# Shaping a minibinder for a YbaB/EbfC protein

The target is a YbaB/EbfC DNA-binding family protein from *Rhodococcus*.

Target sequence: MDTNQTIPVTATAQNAAGTIRVRATDEGLPIDLRIDPRELRFGAAQLAEAIVALNRRAALEAAILRREQLSAQGVHSDVLDRMGMPTRDDLPDLEHDEGGHGTHPTWMHRPL

Starting binder sequence: SEEEEKQYKKLADFLIDKMLANFISSSSSSSSSSSSSEIEKRKREIRDRIESLLHQLEEQEKEEEEEQ

Every structure and binding outcome described here is computed rather than measured.

## Trial 1

What does E5→T/R42→K/L57→N/Q60→E do to the starting binder? Predicted affinity rises, and this variant becomes the parent, the design on which further substitutions are made. In binder helix 2, L57 rests against target I35, whereas N57 hydrogen-bonds to the backbone of target L33 and I35. An amide suits a strand with available backbone groups. Binder K42 also turns a glancing contact with target E27 into a salt bridge, so either change may contribute.

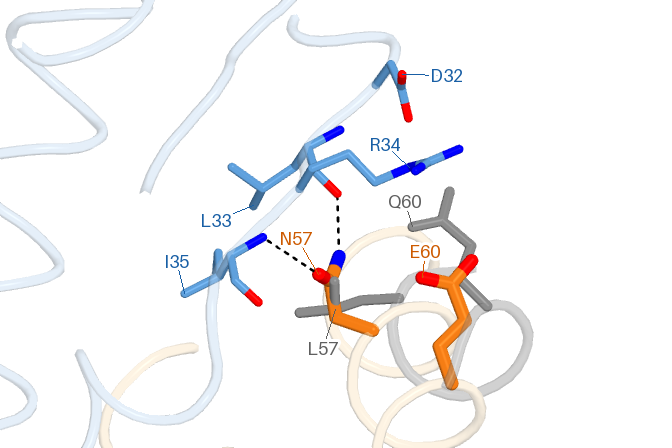
L57→N/Q60→E beside target L33, R34 and I35, with old side chains gray, new ones orange and target residues blue. Throughout, dashed lines are the polar contacts of just the one model drawn; the discussion ignores those that don't recur across predictions.

## Trial 2

How does L11→A/F14→W/E45→F/N57→L fare? The modelled interaction gets much weaker, with no reliable binding pose. In the parent's helix 1, L11 nestles among target A44, L47, A48 and I51. Alanine probably underfills that hydrophobic patch, while leucine at binder position 57 cannot make asparagine's side-chain hydrogen bonds.

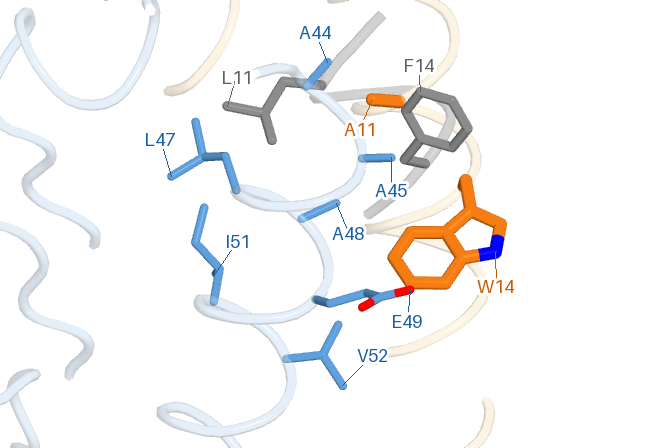
L11→A/F14→W with target A44, A45, L47, A48 and I51.

## Trial 3

What follows from K18→Q/E45→D/R49→K/E60→N? Predicted affinity falls. Binder K18, in helix 1, lies along target A48, E49 and V52 and forms a salt bridge with E49. Neutral glutamine keeps only the V52 contact. The lost charge pair is a plausible cause, although binder K49 also trades target P30 for I31.

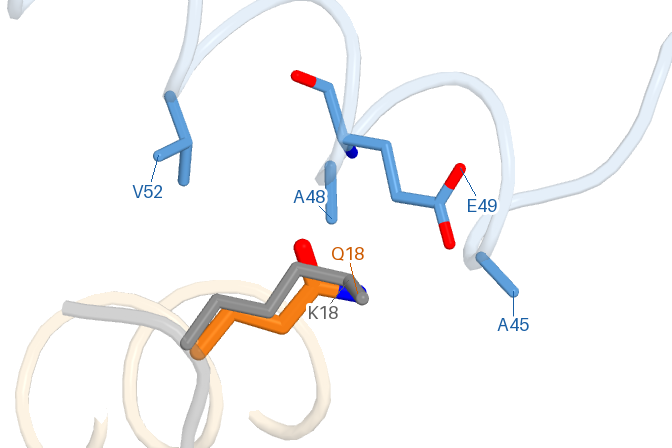
K18→Q near target A48, E49 and V52.

## Trial 4

Does M19→F/I50→Y, adding a ring to each helix, help or hurt? The pair is predicted to be harmful. Flexible binder M19 fits against target V52 and N55, which phenylalanine only grazes, and binder K18 loses V52. Binder Y50 gains packing against target P30 and a hydrogen bond to N55, apparently without compensating.

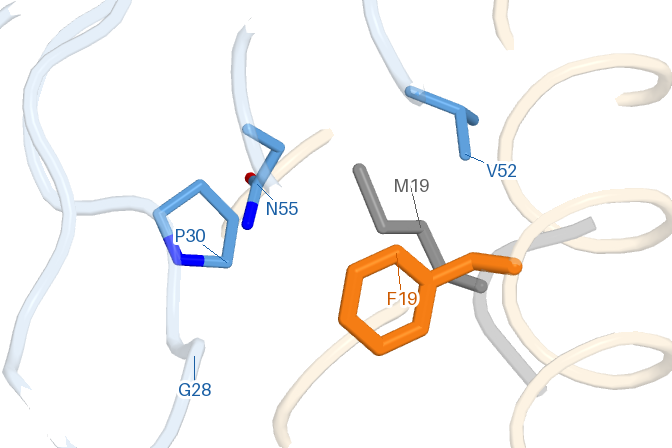
M19→F among target G28, P30, V52 and N55.

## Trial 5

What happens with S34→L/R49→N? Predicted affinity is essentially unchanged, and the parent stays. In binder helix 2, R49 lies over the target's L29–P30 loop, while asparagine instead hydrogen-bonds to the P30 backbone. Losses elsewhere, including the bond from binder N57 to target L33, may offset this. Binder loop position 34 has no lasting target contact either way.

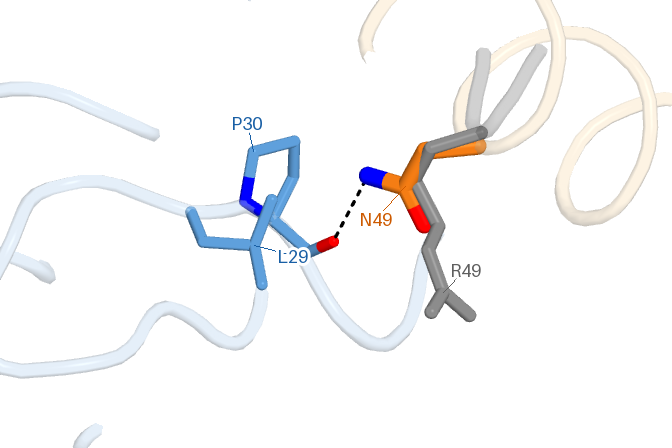
R49→N at target L29 and P30, with the old binder superimposed on the new pose.

## Trial 6

Where does K10→R/L15→M/M19→H/K42→R lead? It is strongly disfavored by the calculation, which finds no convincing complex. The parent's L15 covers target A48 and I51, and its M19 meets V52 and N55. Polar histidine may suit this largely hydrophobic helix face poorly, but its effect cannot be separated from the others.

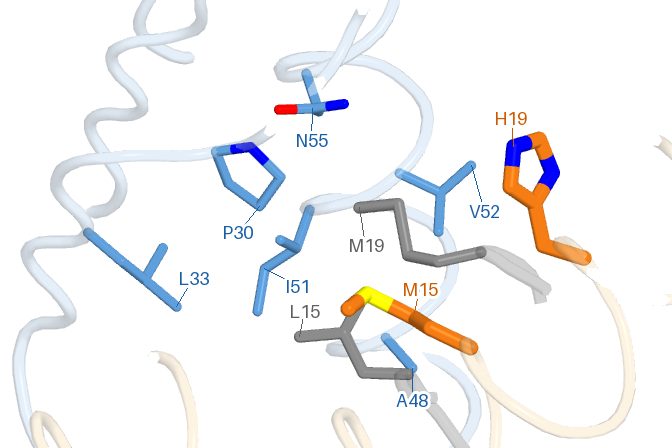
L15→M/M19→H near target A48, I51, V52 and N55, with the variant overlaid on the parent's pose.

## Trial 7

How does the binder respond to L11→F/K42→E/R49→H/I50→V? The modelled interaction gets weaker. Binder F11 keeps leucine's partners and adds target I35 and L40, and binder H49 bonds to the target's P30 backbone. However, reversing the charge at binder position 42 removes the salt bridge to target E27, and binder N57 loses its bond to target L33. These losses may outweigh the extra packing.

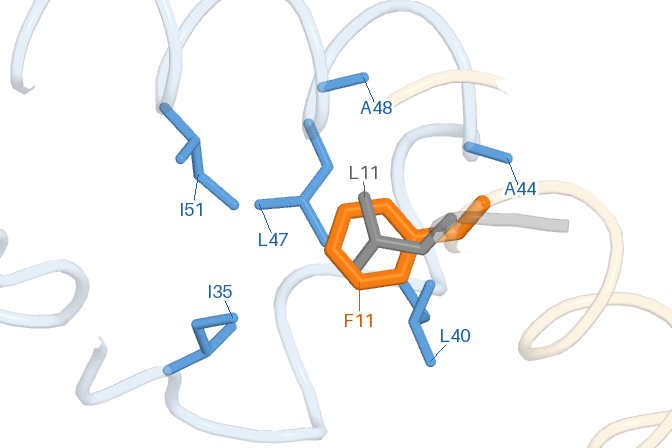
L11→F surrounded by target I35, L40, A44, L47, A48 and I51.

## Trial 8

What comes of F14→M/K42→N/E45→Q/N57→M? Predicted affinity falls sharply, and the binder's placement becomes uncertain. The parent's helix 2 suggests why: asparagine cannot replace K42's charge opposite target E27, and methionine lacks the amide with which N57 engages the target strand.

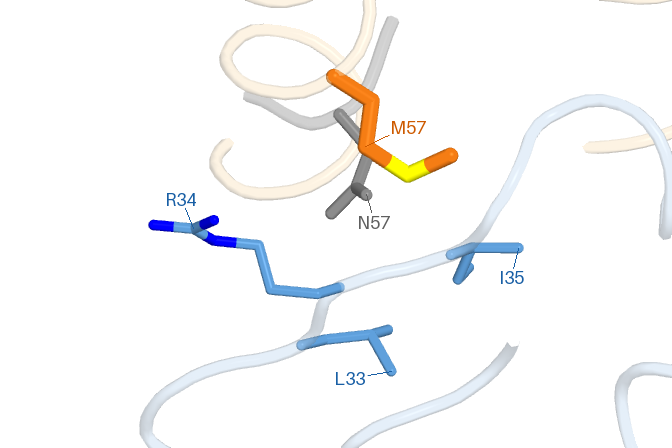
N57→M beside target L33, R34 and I35, with the variant placed in the parent's pose.

## Trial 9

Is M19→V/R49→F/L53→W/E61→M a gain or a loss? It is predicted to be very harmful, leaving no trustworthy pose. In the parent's helix 2, L53 sits against target P30, I31, D32 and L33, and E61 leans on target P37. Tryptophan may be too bulky at binder position 53, especially with another ring one turn away.

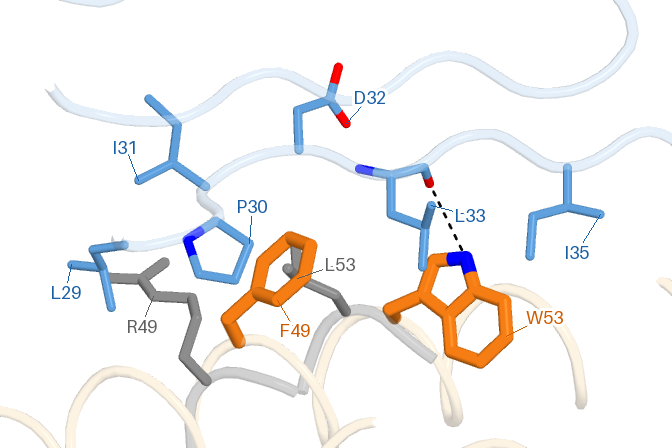
R49→F/L53→W along target L29 through L33.

## Trial 10

What about F14→V/M19→L, both in helix 1? The pair is predicted to be harmless but brings no clear gain, so it is not kept. Binder position 14 shifts from target A44 and A45 to A48, and position 19 from target V52 and N55 to P30. These hydrophobic replacements seem to find comparable packing nearby.

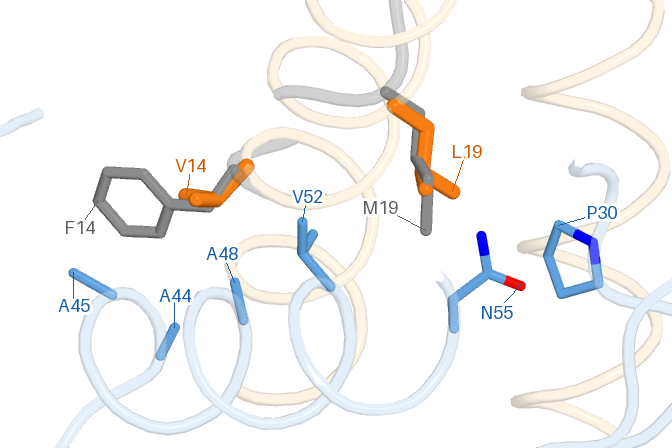
F14→V/M19→L with target P30, A44, A45, A48, V52 and N55.

## Trial 11

Which way does Q7→I/L15→Y/R49→M/L54→N move the design? The modelled interaction gets far weaker, and no dependable arrangement emerges. Tyrosine may crowd target A48 and I51, where binder L15 fits. Replacing binder L54 also puts a polar group where the parent offers target L33 a hydrophobic partner.

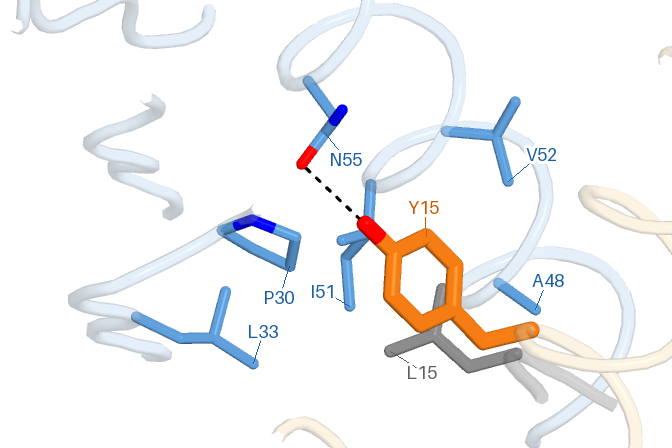
L15→Y near target L33, A48, I51 and V52.

## Trial 12

What is the effect of L11→F/L15→F/R49→V/L54→F? Predicted affinity falls steeply, with no credible pose to inspect. The parent's L11 and L15 meet the target helix around A48, and its L54 meets target L33. Binder F11 still allows a pose in trial 7, so the accumulated bulk or the accompanying substitutions probably matter here.

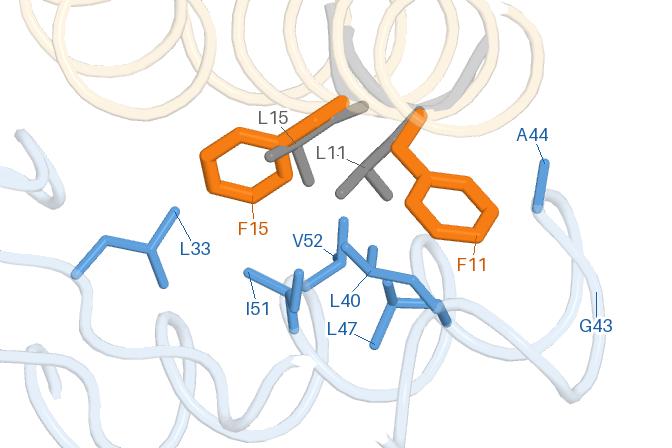
L11→F/L15→F among target L33, L40, L47 and I51.

## Trial 13

How does F14→W/I46→V/R49→F/L53→V compare with the parent? It is heavily disfavored by the calculation, and the binding geometry is unresolved. Valine may fall short of the target's P30–L33 stretch, which binder L53 covers, and it is also a poorer helix former. Together with trial 9, this hints that leucine's size suits the site, though both variants also carry R49→F.

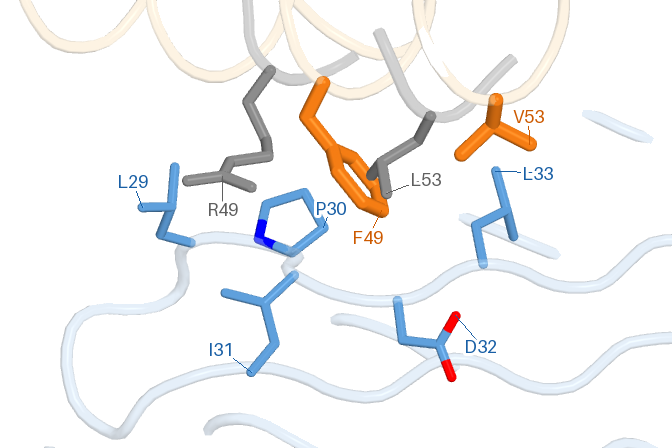
R49→F/L53→V beside target L29 through L33.

## Trial 14

What does F14→A/E45→A/I50→F/E60→D bring? The set is predicted to be harmful. Binder A14 retains target A44 but loses A45, while binder K18 and M19 lose target V52 and N55, respectively. Binder F50 gains packing against target P30, I51 and N55, and binder D60 forms a salt bridge with target R34. As in trial 4, a ring at position 50 accompanies lost helix 1 contacts, perhaps by displacing that helix.

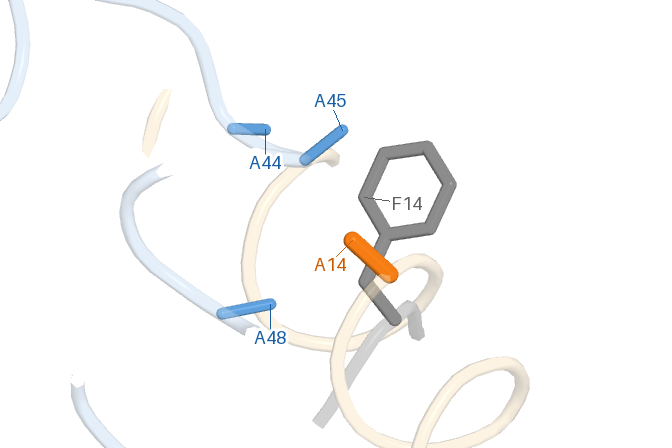
F14→A opposite target A44, A45 and A48.

## Trial 15

How does E4→I/R49→N turn out? It is favored by the calculation and becomes the parent. Binder N49 keeps arginine's contact with target L29 and exchanges packing against P30 for a hydrogen bond to its backbone. Binder position 4 has no persistent target contact before or after. Since R49→N gives no net gain in trial 5, the retained L29 contact or the accompanying substitution may make the difference.

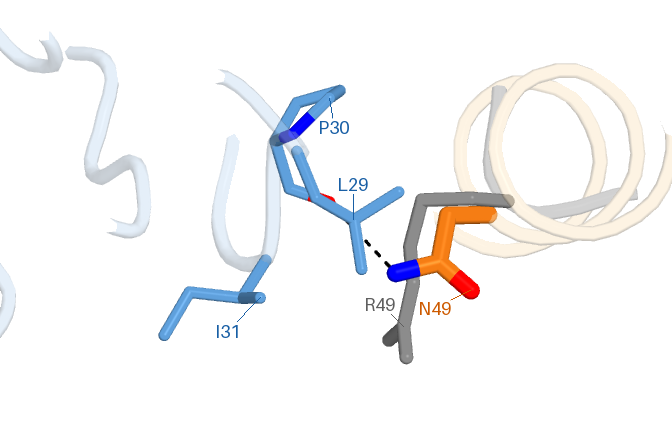
R49→N next to target L29, P30 and I31.

## Trial 16

What results from K10→E/N22→S/S31→P? The modelled interaction gets stronger, and these substitutions are kept. In binder helix 1, E10 settles against target A44, which lysine only brushes. Binder S22 skims target V52, as asparagine does, and now R56 too. Binder loop position 31 still has no stable target contact, and binder K18 loses target V52. These small shifts do not clearly explain the gain.

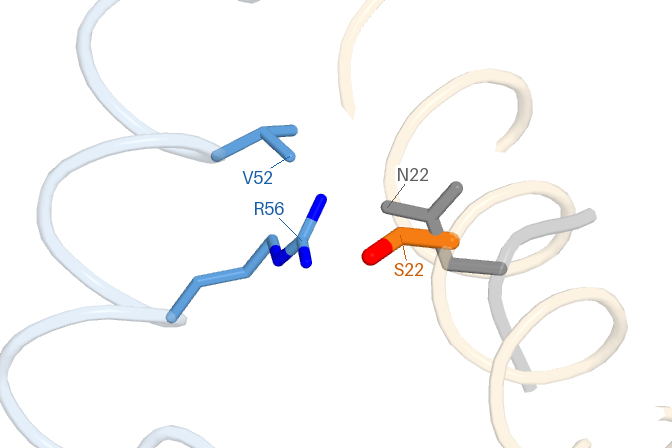
N22→S near target V52 and R56.

## What the predictions favor

The best design comes from trial 16, with predicted affinity far above the start. It carries E4→I/E5→T/K10→E/N22→S/S31→P/R42→K/R49→N/L57→N/Q60→E.

Final binder sequence: SEEITKQYKELADFLIDKMLASFISSSSSSPSSSSSSEIEKKKREIRDNIESLLHQNEEEEKEEEEEQ

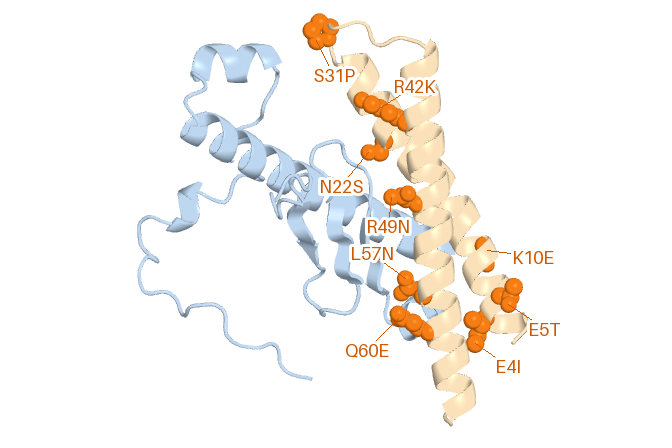
The final complex, with the target pale blue, the binder pale orange and side chains that differ from the start as orange spheres.

On binder helix 1, the predictions favor leucines at 11 and 15 against the target helix around A48, hydrophobic side chains at 14 and 19, and lysine at 18 to pair with target E49. Binder Q7 and Y8 cover target L40.

On helix 2, they favor leucines at 53 and 54 against target L33, flanked by asparagines at 49 and 57 that bond to the target backbone at P30, L33 and I35.

They disfavor combinations that put aromatic rings at binder positions 11, 15, 19, 50 or 53, shrink L11 or L53, or remove K18's charge or N57's amide. Because substitutions always come in groups, each preference remains an inference.